# Designing a nanobody against a Mycetocola DUF3168 domain-containing protein

Target sequence: MGRVEFPDSEVMVTDFLKTRVEGDAAAFVPKVIPPRFIQIMRVGGAADNRAVETVSISWTAWGKSKADASAAAQKLRSVFLNDYSAMPLVRGLTEVTGPYFDPDPDTGRARYSGQVSLRVRGKRII

Starting nanobody, numbered sequentially along its chain: EVQLVESGGGLVQPGGSLRLSCTASGMILSIENMGWYRQAPGNQRELAATIISGGIKIYADSVKGRFTISRDKNTVYLQMNSLKPEDTAVYYCHLVIRLLSGEPFGYWGQGTQVTVSS

Here is the predicted structure of the unmutated complex.
Amino acid sequence: MGRVEFPDSEVMVTDFLKTRVEGDAAAFVPKVIPPRFIQIMRVGGAADNRAVETVSISWTAWGKSKADASAAAQKLRSVFLNDYSAMPLVRGLTEVTGPYFDPDPDTGRARYSGQVSLRVRGKRII
Amino acid sequence: EVQLVESGGGLVQPGGSLRLSCTASGMILSIENMGWYRQAPGNQRELAATIISGGIKIYADSVKGRFTISRDKNTVYLQMNSLKPEDTAVYYCHLVIRLLSGEPFGYWGQGTQVTVSS
């Protein structure tokens, strides 16, 4: 078995989301949060072996209202569950925590959060 | 109505230990997630550890092997060993609680300061 390196899972997921959901997706939350915005954070992970790692990804979706944030979260959930194979290195996705109402503790703005687990294959290097 | 009571923070030297606790009370149907987030000055709030449905434990890479999360009914604990200056933060408990409506809600504690300094 050759040497492998694992991809940057936050970049991989945010790139995957760019054309599939409404609003920006990033790891860093801007000072002024847009009406729709998605935060993606790698919250943990471990190599299962030299070729595969399991990565935990937390997501948070802001909206203009509770109903709007819920709609954003359900769309994001649908994209993850139905479209994750568009990420070529992702071999599987499991929903760890489904959408829950998670108002921003600093501002009270409406947002929903959840968590997915990705099985990610490393890229071969020589 | 749900209330969260946090305790266990403080000042310790590098290499020391602290144990955080957070207890939920009120008209709770069930608790799906119980965990701890932390926020250092100038940083965004980040997950440290959580227990999810089925008792599965998830740790941030930065705390694996040093922190242990555990649950006893409506109380979650975070045992923090081998503490480092970079662990200095406000620690918030965060619970995902299912109410009678069936919709799960995230609830945040008020936070407890942990300071690791020589």

All structures and outcomes here are computed predictions, and none comes from an experiment.

## CDR3 and the target loop around Y100

Problem: How does the starting binder respond to I52V in CDR2 and P104K in CDR3?

Solution: It is predicted to bind better, and both substitutions carry forward. The smaller V52 still rests against target V96, while K104 keeps proline's packing against target Y100 and its backbone hydrogen bond with F101. Binder H94 loses its hydrogen bond to target D102, so the contacts do not explain the gain.

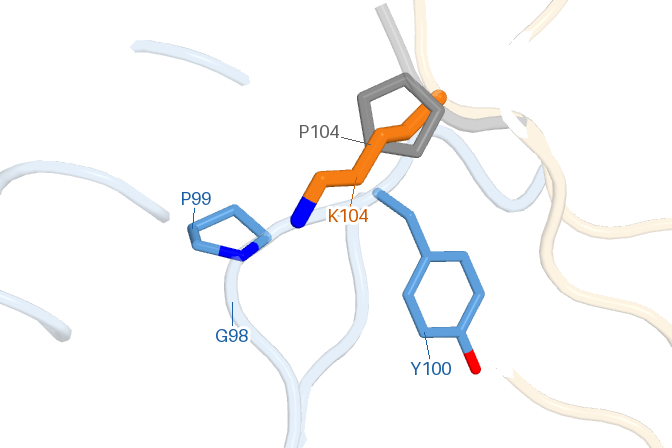
P104K beside target G98, P99 and Y100, with the old side chain gray, the new one orange and the target blue. Throughout, dashed lines are the polar contacts of just the one model drawn; the description keeps to bonds found in a majority of the models.

Problem: What happens when K104R and G106A follow in CDR3?

Solution: Predicted binding improves, making this the best design so far. Both positions keep their backbone bonds with target F101. R104 reaches target G98 as well as Y100, and the new methyl group of A106 meets target Y100 and D102. Either addition could make the fit snugger.

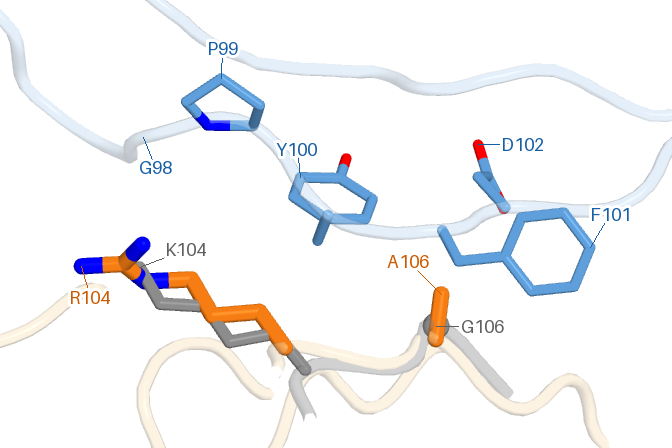
K104R and G106A along target residues G98 to D102.

Problem: What do the CDR3 substitutions E103A and R104P do to the best design so far?

Solution: The variant is predicted to bind worse and is dropped. Alanine cannot form the salt bridge that E103 makes with target K66, and P104 only grazes target Y100 and F101. These losses probably outweigh the restored bond between binder H94 and target D102.

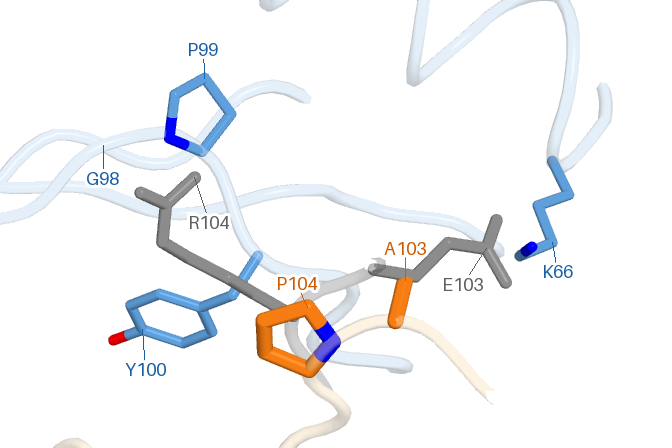
R104P and E103A with target K66, G98, P99 and Y100.

## CDR2, the target's strands and the neighboring loops

Problem: How does I58S in CDR2 fare alongside A106M in CDR3?

Solution: Binding is predicted to be far worse, and neither is kept. Beforehand, I58 lightly touches target V43, S56, V96 and Q115, and A106 lies against the target's Y100 loop. The variant cannot be placed reliably. Methionine may crowd that loop, or serine may cover the strands poorly.

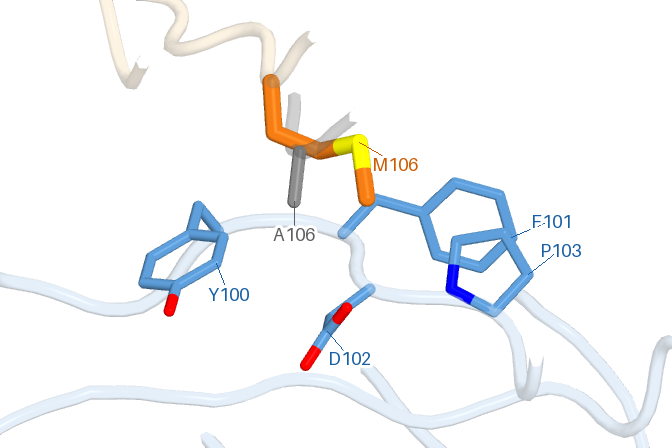
A106M near target Y100, F101, D102 and P103.

Problem: What about I58N, paired with H94W in CDR3?

Solution: This variant is predicted to bind far worse and is set aside. N58 gains a hydrogen bond to target S56, and W94 contacts target Y100 as histidine does. In the binder's framework, however, Q44 loses its bonds to target A27 and Q39, and D61 loses its packing against target G44. That suggests a shift across the wider interface.

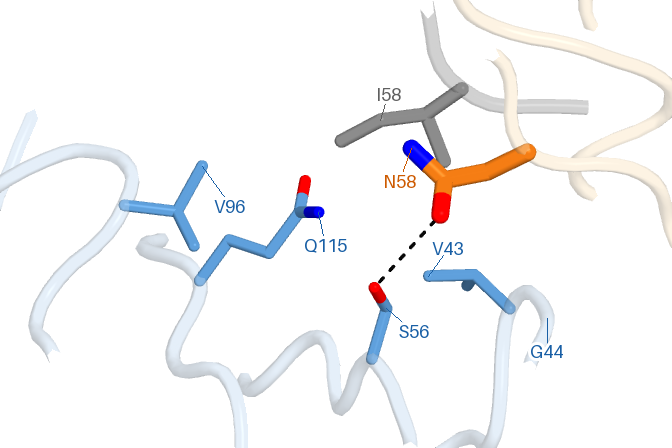
I58N among target V43, G44, S56, V96 and Q115.

Problem: What follows from V52I in CDR2 with A106Y in CDR3?

Solution: Predicted binding is much worse, so both are discarded. With no dependable pose, the fate of the contacts with target V96, Y100, F101 and D102 is unknown. Because the starting design accommodates I52, the likelier cause is a bulky tyrosine where the binder's backbone runs close to the target.

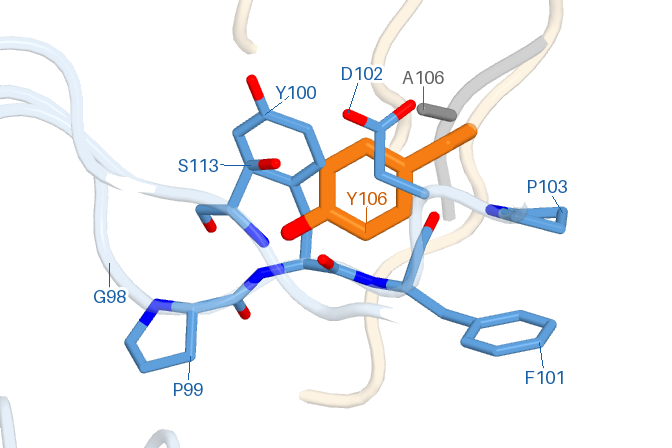
A106Y, overlaid on the earlier design's pose, near target G98 to P103 and S113.

Problem: How does the binder take N33E in CDR1 together with I58N?

Solution: It is expected to bind far worse, and the pair is dropped. N33 hydrogen-bonds to target T97, which E33 merely brushes. N58 bonds to target S56 and Q115, but binder V52 leaves target V96, binder D61 loses its salt bridge with target R42, and binder Q44 its bond to target A27. New hydrogen bonds apparently need not repay losses elsewhere.

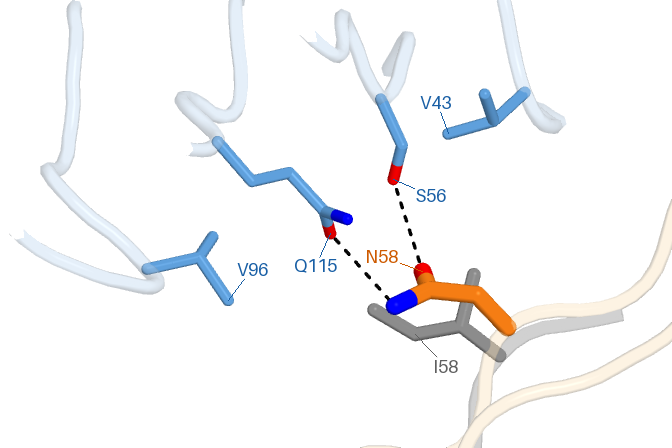
I58N facing target V43, S56, V96 and Q115.

Problem: What if I58N comes with E103Q in CDR3?

Solution: The prediction is far worse binding, with no trustworthy pose, and neither stays. Glutamine lacks the charge that pairs E103 with target K66. Every variant with a polar residue at binder position 58 fares badly, hinting that isoleucine's light hydrophobic contact matters, although each carries a second substitution.

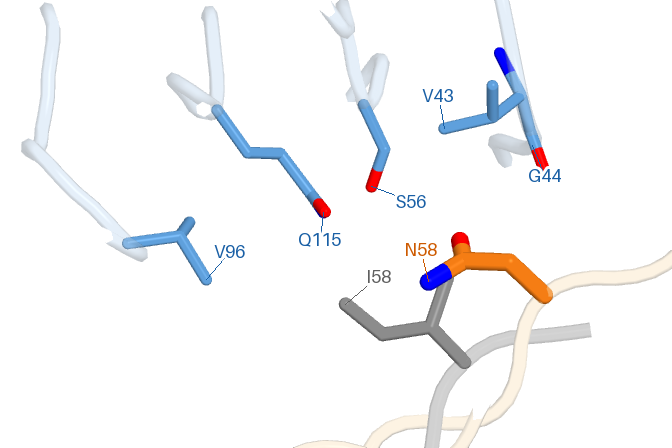
I58N with target V43, G44, S56, V96 and Q115.

Problem: What is the effect of Y59R in CDR2 and V96W in CDR3?

Solution: Modelled binding becomes far worse, and both are left behind. Binder Y59 skims target V43 and G44, and binder V96 sits against target Y100, but the variant finds no convincing position. Tryptophan may be too large beside Y100, though the added charge could also contribute.

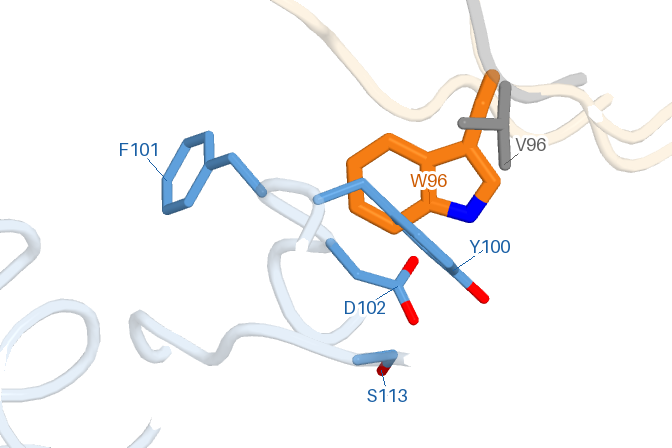
Binder V96W, superimposed on the earlier design's pose, with target Y100, F101, D102 and S113.

## The CDRs along target V96 to D102

Problem: How do E32G in CDR1 and V52A in CDR2 affect the design?

Solution: It is predicted to bind far worse, and neither is retained. E32 has no lasting target contact, while V52 touches target V96, and the variant's placement is uncertain. Alanine may be too short to preserve that hydrophobic contact, or glycine may loosen CDR1.

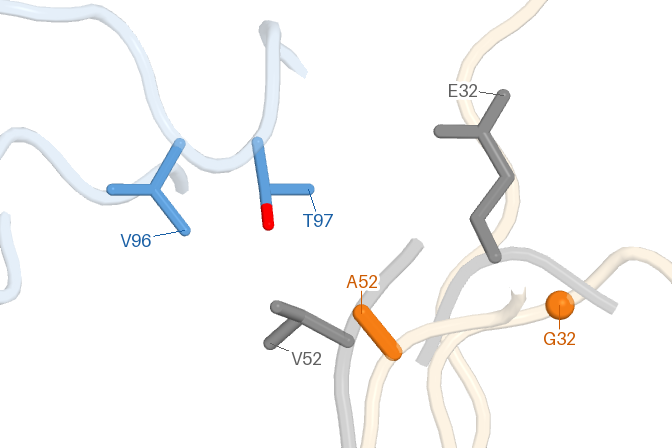
V52A and E32G, laid over the earlier design's pose, near target V96 and T97.

Problem: What comes of E32D in CDR1 with R104I in CDR3?

Solution: Worse binding is predicted, so the best design so far stands. D32, like glutamate, makes no stable contact. I104 holds on to target Y100 and F101 but lacks arginine's reach to G98. Binder Q44 also loses its bond to target A27. These losses may explain the decline, even though binder H94 regains target D102.

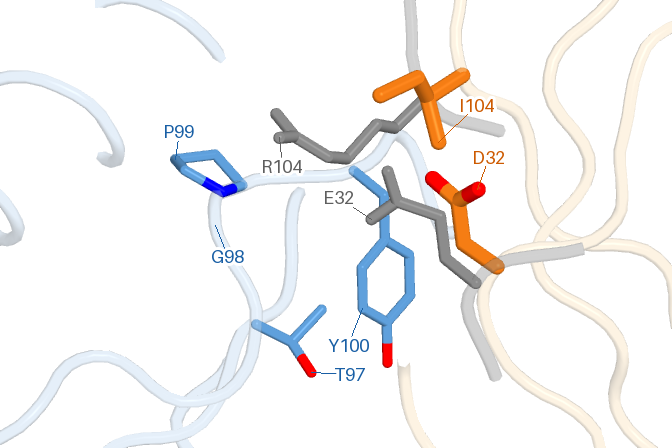
R104I and E32D beside target T97, G98, P99 and Y100.

Problem: What happens when V52I and A106G restore the starting residues at those positions?

Solution: The variant is computed to bind worse and is not kept. I52 still meets target V96, and G106 retains the backbone bond with target F101 but gives up packing against Y100 and D102. Binder R45 and W108 both slip off target P105, while binder Q44 trades its bond to target A27 for packing against V29. Either substitution might alter how the binder sits.

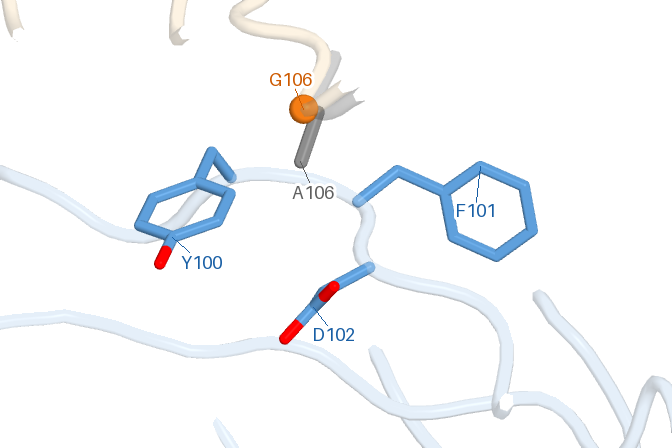
A106G next to target Y100, F101 and D102.

Problem: How does N33R in CDR1 combine with V96P in CDR3?

Solution: Predicted binding is far worse, and the pair is rejected. No reliable pose remains to show whether the bond from binder N33 to target T97, or the packing of binder V96 against target Y100, is replaced. Arginine may be too long for its site, and proline may distort the base of CDR3.

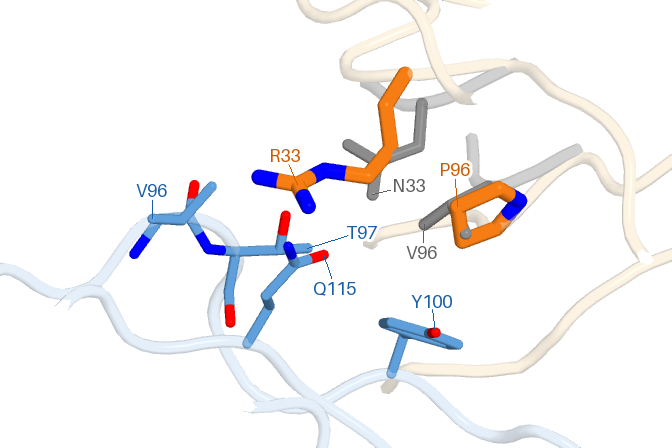
Binder N33R and V96P, placed on the earlier design's pose, with target V96, T97, Y100 and Q115.

Problem: What results from reversing the CDR3 substitutions with R104P and A106G?

Solution: Predicted binding is about the same, and the best design so far is unchanged. The backbone bonds with target F101 persist. Packing against target G98 and D102 is lost, perhaps offset by hydrogen bonds from binder H94 to target D102 and binder E103 to target Y112. This variant differs from the start only by I52V, which suggests that valine supplies much of the earlier gain.

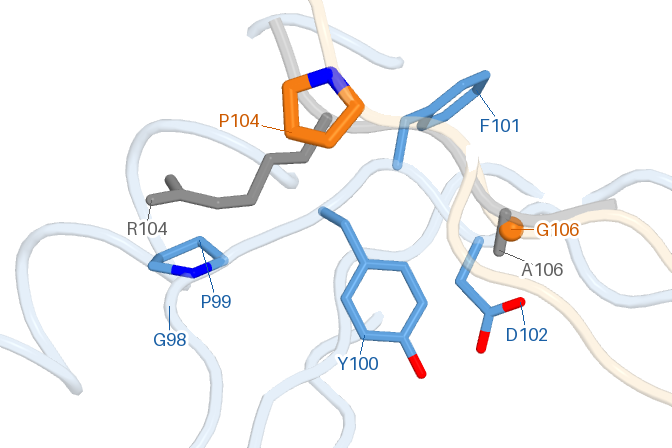
R104P and A106G along target G98 to D102.

Problem: What do R98P and F105R do in CDR3?

Solution: The design is predicted to bind better, and both are kept. Binder position 98 has no steady target contact before or after, and R105 lies against target F101 as phenylalanine does. Nearby, binder E103 gains a hydrogen bond to target Y112, and binder R104 gains one to the backbone of target G98. The loop may settle more favorably, though neither substitution can be credited alone.

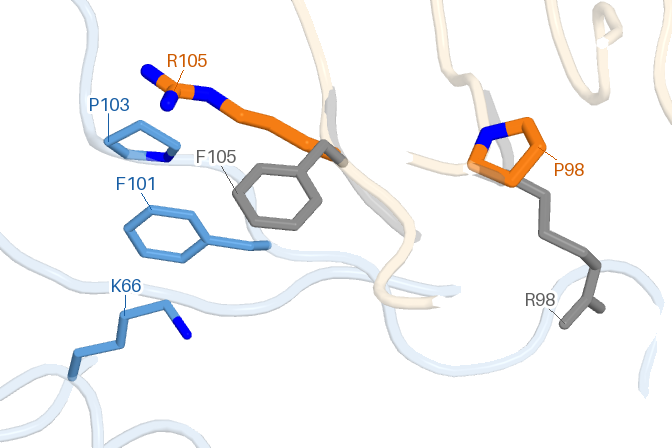
F105R and R98P with target K66, F101 and P103.

## The whole interface

The best design overall carries I52V, R98P, P104R, F105R and G106A. Its interface is modelled with confidence, and it is predicted to bind far better than the start.

Final sequence: EVQLVESGGGLVQPGGSLRLSCTASGMILSIENMGWYRQAPGNQRELAATIVSGGIKIYADSVKGRFTISRDKNTVYLQMNSLKPEDTAVYYCHLVIPLLSGERRAYWGQGTQVTVSS

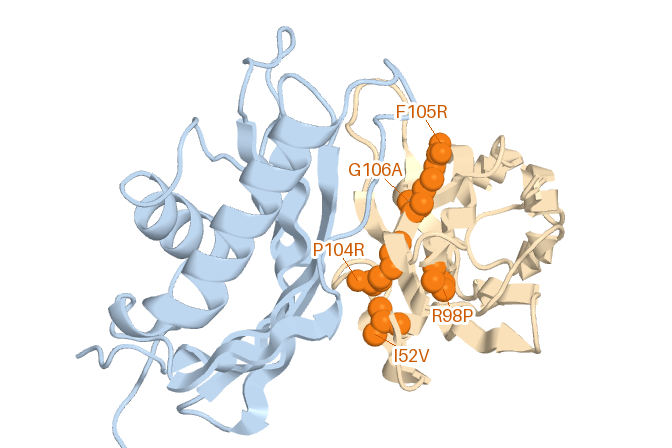
The final complex, with the target pale blue, the binder pale orange and side chains that differ from the start as orange spheres.

The predictions favor a CDR3 that lies along the target's Y100 loop, with the backbone of binder positions 104 and 106 bonded to target F101. Binder H94, V96, R104 and A106 gather around target Y100, and an acidic residue at binder position 103 pairs with target K66. Arginine suits binder positions 104 and 105, while 106 appears to need a small side chain.

On the target's strands, the favored designs keep binder N33 bonded to target T97, valine at binder position 52 against target V96, and hydrophobic isoleucine at 58. The binder's framework also takes part, though it is never substituted: Q44 meets target F28 and V29, L47 covers target V43, D61 pairs with target R42, and K64 bonds to target G45. Binder R45 and W108 rest against target P105, with W108 also bonding to target D102.

The predictions disfavor variants with bulk at binder positions 94, 96 or 106, proline at 96, polar residues at 58, long charged residues at 33, alanine at 52, or no charge at 103. Because the substitutions come in pairs, each of these cautions is an inference.